The target was a cupin from Chloroflexota.

Target sequence: MPAEAVHTRHQPGTSRPTDDALETLIRAEGVEPHWWSNTGGDRYQLHQHSYHKVLYCAAGSVTFQLPGSGEQILLRPGDRLDLPPGIGHTAFVGRDGVRCVEGWVP

Starting antibody Fv, with heavy (HC) and light (LC) chains each numbered sequentially: VH: QVQLQQSGAELVRPGTSVKVSCKASGYTFTDDTIQWIKQRPGQGLEWIGVIYPGNDLTDYNANFKGKATLTADKSSSIVYMQLSSLTSDDSAVYFCARPKSENTLYLAYWGQGTTLTVSS VL: DVVMTQTPLSLPVSLGDQASISCSSSQSLELYEDVTALHWYLQKPGQSPKLLIYKVSNRDSGVPDRFSGSGSGTYFTLKISRVEAEDLGVYFCSQDLQVQRTFGGGTKLEIK

Here is the predicted structure of the unmutated complex.
């Protein structure tokens, strides 16, 4: 089901899913995983997508910033973010970079 | 090479509207935001807003909501800023600007500026 | 909104002098894990602003090494070790913690 609101789920304790586990979680949404990474200090310009983005942080950190609500959402390894279609966002990458996997749910 | 070429100076009457253009070249127009900055004579810089031409997503400084409207024409790679209900407070130089790269927000590419004079 | 305050507003110098410009912010400009959203621009007379220094201390391409930036948190400094004629103009600090950016009021570097 596509998300109707921005939702974040943090990984409890020190647990960190493997890459295979994260891909399985993305495929459970009915879509294929897409991996990406960025260098520490990278900033993503304001944009939005026409799809529901399901995102897991696998390594490092990234913080999403939502100008519509003013929210800032830190993702660390194992954390999940759901961005509904049309939600404007920017982001910044922690000093050690980030590696993430995402799915694009129609 | 990235270039932002702005439309020429405008002399207009109070209460009217004006549309300023910013033509982008040297990069994929839909990959980067275009931002607009106001500079009144002898004064500092004030951020007006931003447009993402990929799907026309905009965000505005609260001080410019209802004053400024940003639009993009993907076929010509032009961003427009319309200023409405003009007053003398709108007399300024207006710049369009773009971040250095997709992975930065600091503004490395600036248009040459468009001077707007609102006079009765 | 994040208020940026620059001092001094005017900085008269002789060529060859060292110059120092301060910028403070109403809140910390530190993003998570030491990413800092503070940049400097130079606007020469009759020109548009140009990026000078990004993320506190990184010089943009072509910026001479006589320019250096430092600072953290809410207080930042731009220094010019030996002012040259081409350095004259108005310097602005700027923050971009989020979508809306704000600028300091500017510091005019000018000949005594």
């Amino acid at each position: 089901m596509p998300a109707e609101a921005v939702h974040t789920r943090h990984q409890p304790g020190t647990s960190r899913p493997t890459d295979d586990a994260l891909e399985t979680l993305i495929r459970a949404e009915g879509v294929e995983p897409h991996w990406w990474s960025n260098t520490g200090g990278d900033r993503y310009q304001l944009h939005q997508h026409s799809y529901h983005k399901v995102l897991y942080c696998a390594a490092g950190s990234v913080t999403f910033q939502l100008p519509g609500s003013g929210e800032q959402i830190l993702l660390r390894p194992g954390d999940r973010l759901d961005l509904p279609p049309g939600i404007g966002h920017t982001a910044f990458v922690g000093r050690d970079g980030v590696r993430c996997v995402e799915g694009w749910v129609p | 090479q990235v270039q932002l070429q702005q439309s020429g100076a405008e002399l207009v009457r109070p209460g009217t509207s004006v549309k300023v253009s910013c033509k982008a070249s040297g990069y994929t127009f839909t990959d980067d935001t275009i931002q607009w900055i106001k500079q009144r004579p002898g004064q500092g810089l004030e951020w007006i807003g931003v447009i993402y031409p990929g799907n026309d997503l905009t965000d505005y400084n609260a001080n410019f909501k209802g004053k400024a409207t940003l639009t993009a024409d993907k076929s010509s790679s032009i961003v427009y800023m319309q200023l409405s209900s003009l007053t003398s407070d709108d007399s300024a130089v207006y710049f369009c600007a773009r971040p250095k790269s997709e992975n930065t927000l600091y503004l490395a590419y600036w248009g040459q500026g468009t001077t707007l004079t609102v006079s009765s | 909104d994040v208020v940026m305050t620059q001092t001094p507003l005017s900085l008269p110098v002789s060529l060859g002098d060292q110059a120092s410009i301060s910028c403070s912010s109403s809140q910390s400009l530190e993003l998570y894990e030491d990413v800092t959203a503070l940049h400097w621009y130079l606007q020469k007379p009759g020109q548009s602003p140009k990026l000078l220094i990004y993320k506190v201390s990184n010089r943009d391409s072509g910026v001479p090494d006589r320019f250096s930036g430092s600072g953290s948190g809410t207080y930042f400094t731009l220094k010019i070790s030996r002012v040259e004629a081409e350095d004259l103009g108005v310097y602005f600090c700027s923050q971009d913690l989020q979508v809306q950016r704000t600028f300091g009021g500017g510091t005019k570097l000018e000949i005594k």

All structures and binding effects here were computed, and only experiments could confirm them.

## Mutant 1: HC L57V, LC V35A

In the starting design, the first template, HC Leu57 rested against target Leu46, His47 and Gln48, and LC Val35 against target Gly41 and Gly94. The predicted result of shortening both was a large loss in affinity. No reliable binding pose emerged. Smaller side chains can leave gaps, but neither swap could be blamed individually.

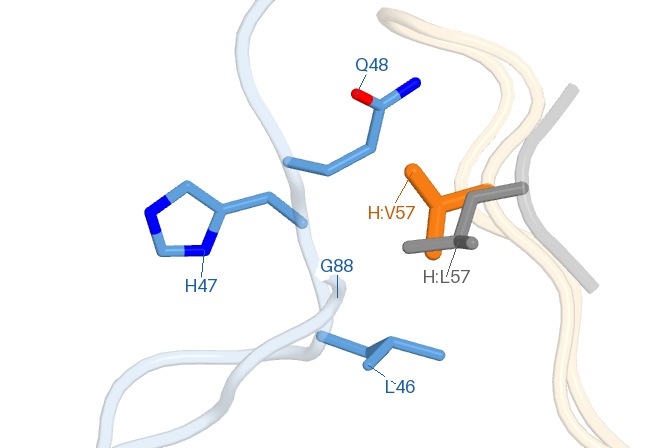
HC L57V beside target Leu46, His47 and Gln48, with the old side chain gray, the new one orange and target residues blue. In every panel, a dashed line is a polar contact in that particular model; the discussion ignores those that don't recur across predictions.

## Mutant 2: LC V99W

LC Val99, in CDR-L3, touched target Pro67. With tryptophan there, the modeled interface was much less stable. The antibody found no convincing placement, perhaps because the indole ring was too bulky for this spot.

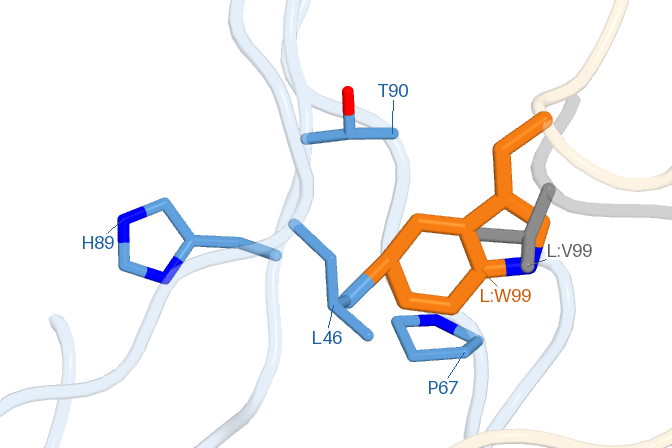
LC V99W with target Leu46, Pro67, His89 and Thr90.

## Mutant 3: HC N55E, HC E102Y, LC E33D

HC Asn55 hydrogen-bonded to the backbone of target Gln48, while HC Glu102 only grazed target Arg43 through Gln45. LC Glu33 hydrogen-bonded to target Ser61 and lay against Arg95, near the like-charged target Asp96. The template was predicted to remain by far the better binder. Without a trustworthy pose, the effects of these swaps could not be separated.

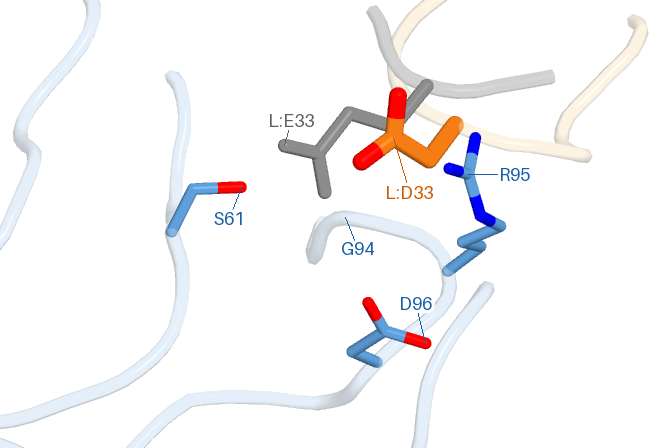
LC E33D, laid onto the earlier pose, with target Ser61, Arg95 and Asp96.

## Mutant 4: HC T33L, LC E33Y

HC Thr33 hydrogen-bonded to target Gln45 through both backbone and side chain, and touched Leu46. LC Glu33 sat by target Ser61 and Arg95. Modeling suggested that the binder lost much of its affinity. Its placement became uncertain. Leucine lacks threonine's hydroxyl and tyrosine lacks glutamate's charge, so either swap might have contributed.

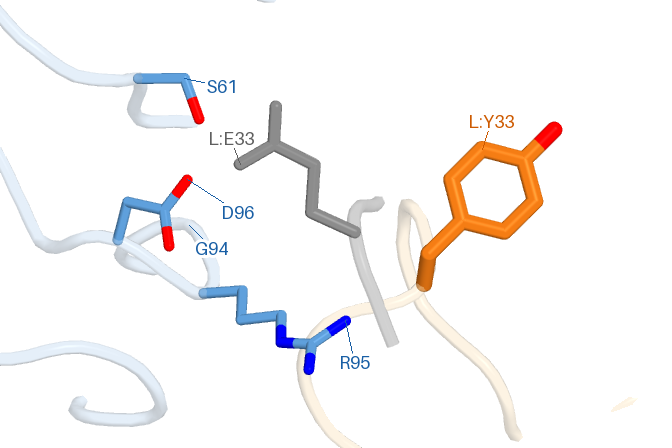
LC E33Y with target Ser61, Arg95 and Asp96.

## Mutant 5: HC T33N

This swap changed HC Thr33 alone, offering target Gln45 an amide in place of a hydroxyl. The computed verdict was a steep drop in affinity, with no dependable pose. Since asparagine can also hydrogen-bond, polarity alone seemed insufficient, and threonine's compact, branched shape probably mattered.

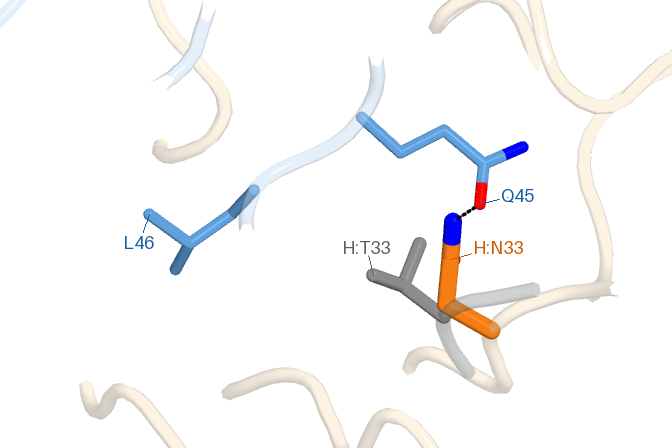
HC T33N with target Gln45 and Leu46.

## Mutant 6: LC K55E

LC Lys55, in CDR-L2, merely brushed target Gly40 and Gly41. After the charge reversal, the interface was predicted to be far less stable. No clear binding mode remained, which such faint contacts did not explain.

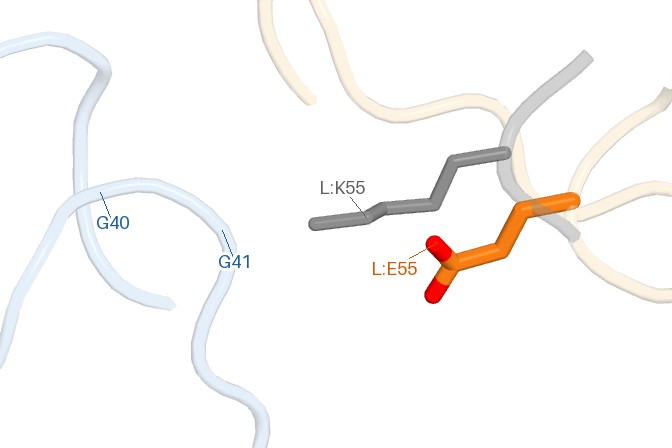
LC K55E with target Gly40 and Gly41.

## Mutant 7: LC D96N

LC Asp96 held target Arg43 with a salt bridge and a backbone hydrogen bond. The template was expected to bind much better than this mutant, which could not be placed reliably. Asparagine has nearly the shape of aspartate but no charge, so the salt bridge was probably important.

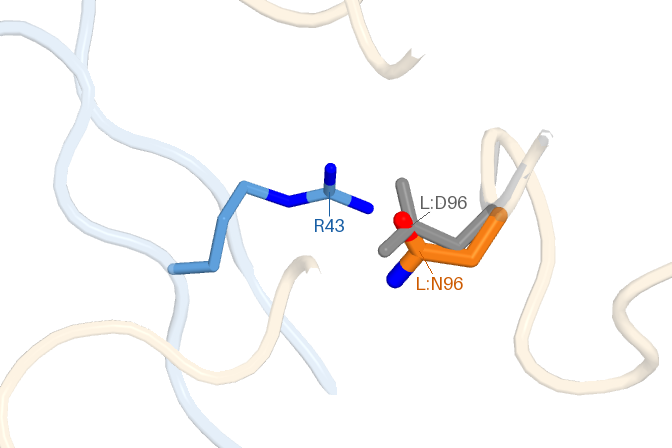
LC D96N, laid onto the earlier pose, with target Arg43.

## Mutant 8: HC E102S, HC L105W, LC E33T

In CDR-H3, HC Glu102 skimmed the target while HC Leu105 lay against target Arg43 and Gln45. LC Glu33 contacted target Ser61 and Arg95. Modeling suggested a severe loss of affinity and gave no credible pose. Tryptophan may have crowded the interface, though removing the glutamates could also have mattered.

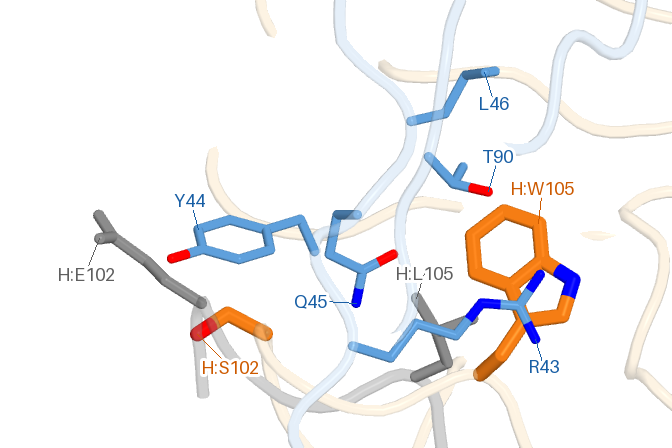
HC L105W and E102S with target Arg43, Tyr44 and Gln45.

## Mutant 9: HC D32K, HC N103D, LC D96E

HC Asp32 hydrogen-bonded to target Gln45. HC Asn103 hydrogen-bonded to target Asn38, touched Asp42 and paired backbone to backbone with Arg43, the salt-bridge partner of LC Asp96. The prediction was a large fall in affinity, without a settled pose. Possible causes included a reversed charge beside target Gln45, a new acid beside Asp42 and a longer reach toward Arg43.

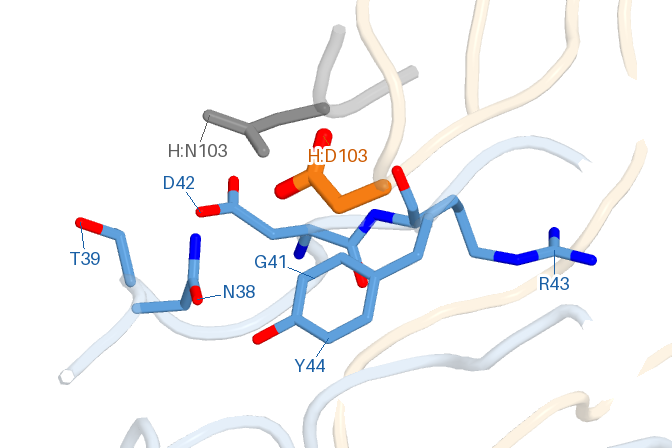
HC N103D, laid onto the earlier pose, with target Asn38, Asp42 and Arg43.

## Mutant 10: LC L97W

LC Leu97 used its backbone to hydrogen-bond with target Arg43 and Gln65. The computed interface was much less stable after the swap, and the pose was unresolved. Tryptophan offers the same backbone groups, so its bulk may have pushed the loop out of position.

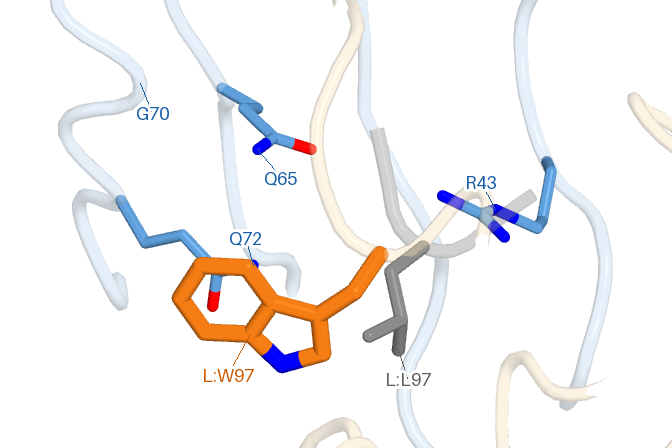
LC L97W with target Arg43, Gln65 and Gln72.

## Mutant 11: HC Y52D

HC Tyr52, in CDR-H2, leaned on target His47. The mutant was predicted to roughly match the template as a binder. Aspartate hydrogen-bonded to His47, apparently making up for the lost ring contact. The template stayed unchanged.

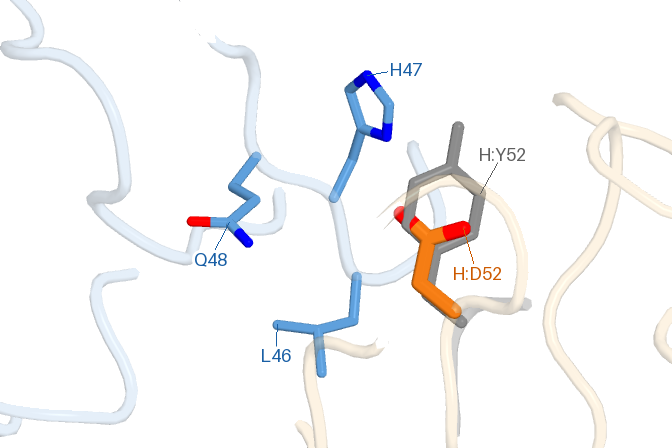
HC Y52D with target Leu46, His47 and Gln48.

## Mutant 12: LC Y32D

LC Tyr32, in CDR-L1, lay against target Ser61, Leu74 and Phe92. Modeling suggested that the binder gained a great deal of affinity. Aspartate instead touched target Arg95 and hydrogen-bonded to its backbone. LC Glu33 left target Ser61 and the like-charged Asp96 and formed a salt bridge with Arg95, which LC Val35 now also touched. A small acidic residue probably let the loop settle around this arginine. This mutant became the template.

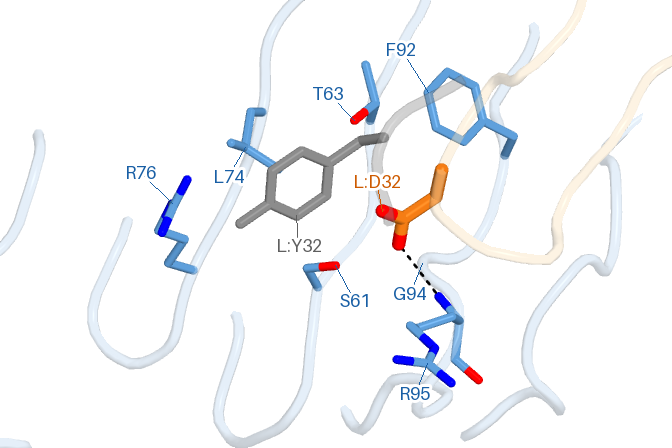
LC Y32D with target Ser61, Leu74, Phe92 and Arg95.

## Mutant 13: HC N55D, L57V, N103F

In the new template, HC Asn55 hydrogen-bonded to target Gln48, and HC Leu57 covered target Leu46 through Gln48 and Gly88. HC Asn103 touched target Asp42 and paired with the Arg43 backbone. The predicted result was a gain in affinity.

HC Asp55 still hydrogen-bonded to Gln48, and HC Val57 lost only Gly88. HC Phe103 kept the backbone pairing and spread across target Asn38, Asp42 and Tyr44. Elsewhere, the HC Glu102 backbone bonded to target Gln45, and HC Thr33 shifted its packing from Leu46 to Gln45. The ring's broader coverage may have helped, but no swap was isolated. All were carried forward, including L57V, which had also appeared in mutant 1.

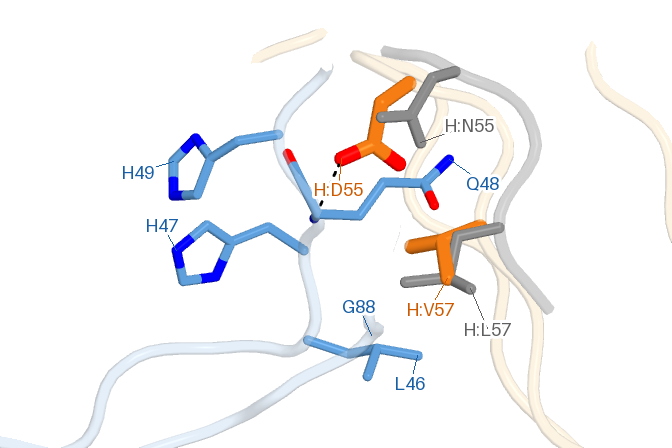
HC L57V and N55D with target Leu46, His47, Gln48 and Gly88.

## Mutant 14: HC L105M

HC Leu105 still rested on target Arg43 and Gln45. With methionine, the modeled interface was about as stable as before. The same contacts persisted, suggesting that either medium-sized hydrophobic side chain could fill the space. The template kept leucine.

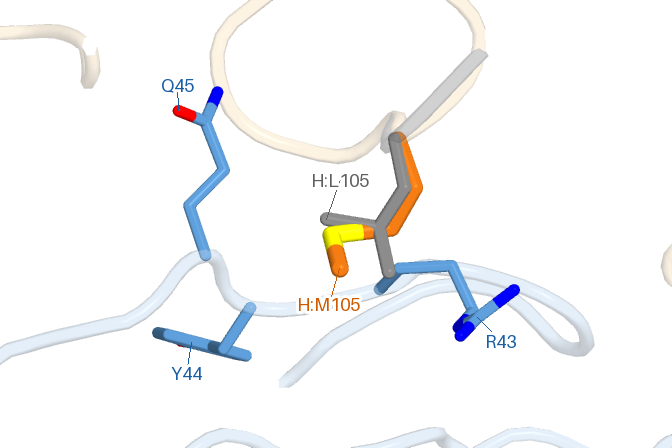
HC L105M with target Arg43, Tyr44 and Gln45.

## Mutant 15: HC Y52N, LC V35L

HC Tyr52 touched target His47, and LC Val35 touched target Gly41 and Arg95. This mutant was predicted to outperform the template. HC Asn52 hydrogen-bonded to the backbone of target Leu46, while LC Leu35 kept Gly41 and traded Arg95 for Phe92. LC Asp34 lost its salt bridge to target Arg95, HC Thr33 its packing on Gln45, and LC Val99 its contact with Thr90. The new hydrogen bond and hydrophobic contact together may have outweighed those losses. Both swaps entered the template.

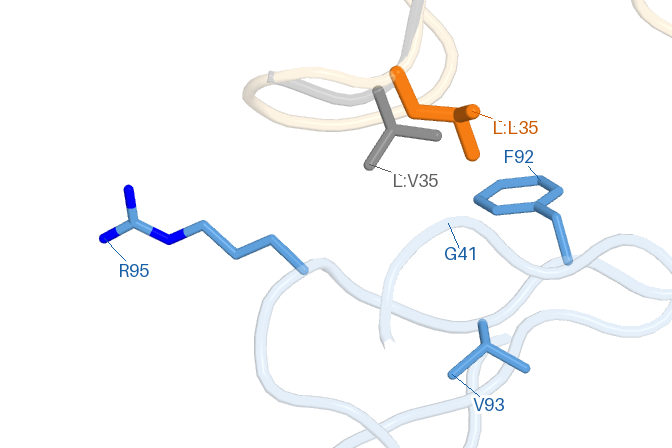
LC V35L with target Gly41, Phe92 and Arg95.

## Mutant 16: HC V50K

HC Val50 made only glancing contact with target Leu46. Modeling suggested that lysine cost the binder much of its affinity, and no believable pose was found. A long, charged side chain may have been hard to bury beside a leucine.

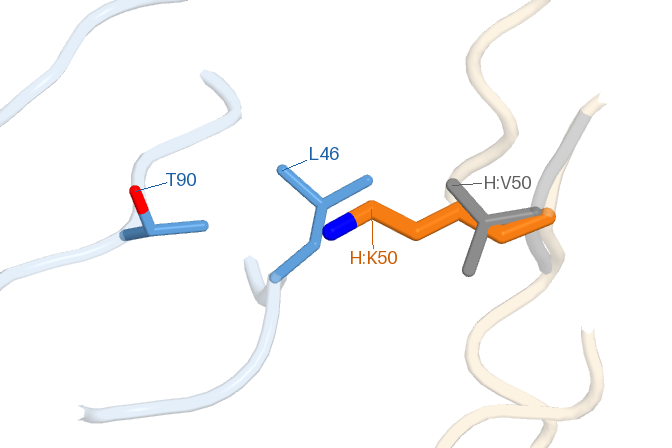
HC V50K, laid onto the earlier pose, with target Leu46 and Thr90.

## Mutant 17: HC S101T, LC L35P

HC Ser101 hydrogen-bonded through its backbone to target Gln45, and LC Leu35 lay against target Gly41 and Phe92. The computed result was a loss in affinity. HC Thr101 kept its bond, but LC Pro35 had no lasting contact. Packing also disappeared between HC Phe103 and target Asn38, LC Leu31 and Arg43, and LC Glu33 and Arg95. Proline, short and rigid, was the likelier cause, though it was not tested alone.

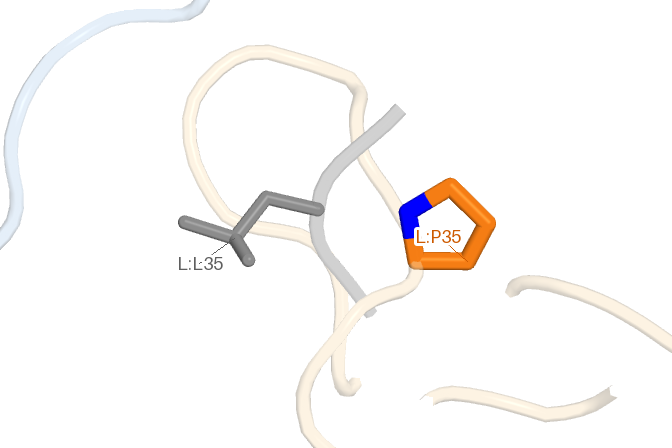
LC L35P, with the old binder laid onto the new pose and no target residue close enough to draw.

## Mutant 18: HC F103L, LC L31T, LC V99L

HC Phe103 covered target Asn38, Asp42 and Tyr44. LC Leu31 touched target Arg43 and Phe92, and LC Val99 touched Pro67. The interface was predicted to be less stable after these swaps.

HC Leu103 lost Asn38 and LC Thr31 lost Arg43, although LC Leu99 added target Gln65, Leu66 and Thr90. LC Asp32 lost its hydrogen bond to target Arg95, and LC Glu33 gave up its salt bridge there for Ser61 and Gly94. The loosened hold on Arg95 probably outweighed the added packing, but could not be traced to one swap.

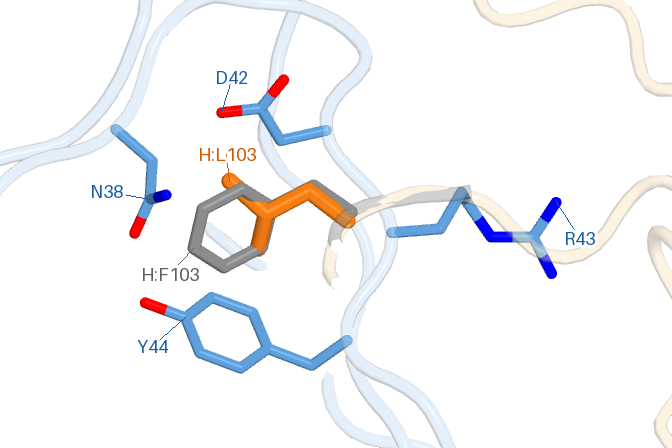
HC F103L with target Asn38, Asp42, Arg43 and Tyr44.

## The resulting design

The best design was mutant 15, predicted to bind far better than the start. It carried HC Y52N, N55D, L57V and N103F, with LC Y32D and V35L.

Final sequence: VH: QVQLQQSGAELVRPGTSVKVSCKASGYTFTDDTIQWIKQRPGQGLEWIGVINPGDDVTDYNANFKGKATLTADKSSSIVYMQLSSLTSDDSAVYFCARPKSEFTLYLAYWGQGTTLTVSS VL: DVVMTQTPLSLPVSLGDQASISCSSSQSLELDEDLTALHWYLQKPGQSPKLLIYKVSNRDSGVPDRFSGSGSGTYFTLKISRVEAEDLGVYFCSQDLQVQRTFGGGTKLEIK

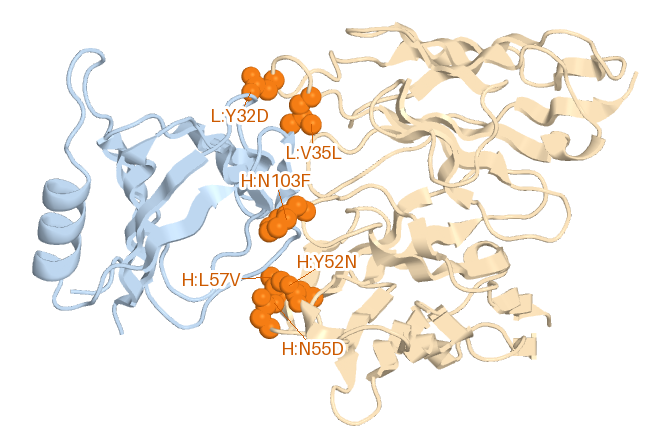
The whole final complex, with the target pale blue, the binder pale orange and the changed side chains as orange spheres.

## What the target wanted

The predictions favored a firm hold on target Arg43 and Gln45. Arg43 took a salt bridge from LC Asp96 and backbone hydrogen bonds from LC Leu97 and HC Phe103. Gln45 took hydrogen bonds from HC Asp32, Thr33 and Ser101, with leucine or methionine alongside at HC 105.

Target Arg95 favored acidic partners at LC 32 and 33, with Y32D the only single swap to improve predicted binding. As parts of combined swaps, the models also favored small polar residues at HC 52 and 55 along target Leu46 to Gln48, an aromatic ring at HC 103 by Tyr44, and leucine at LC 35 against Phe92.

The predictions argued against tryptophan at LC 97 or 99, lysine at HC 50, glutamate at LC 55, and replacing HC Thr33 or LC Asp96. Proline at LC 35 was also suspect.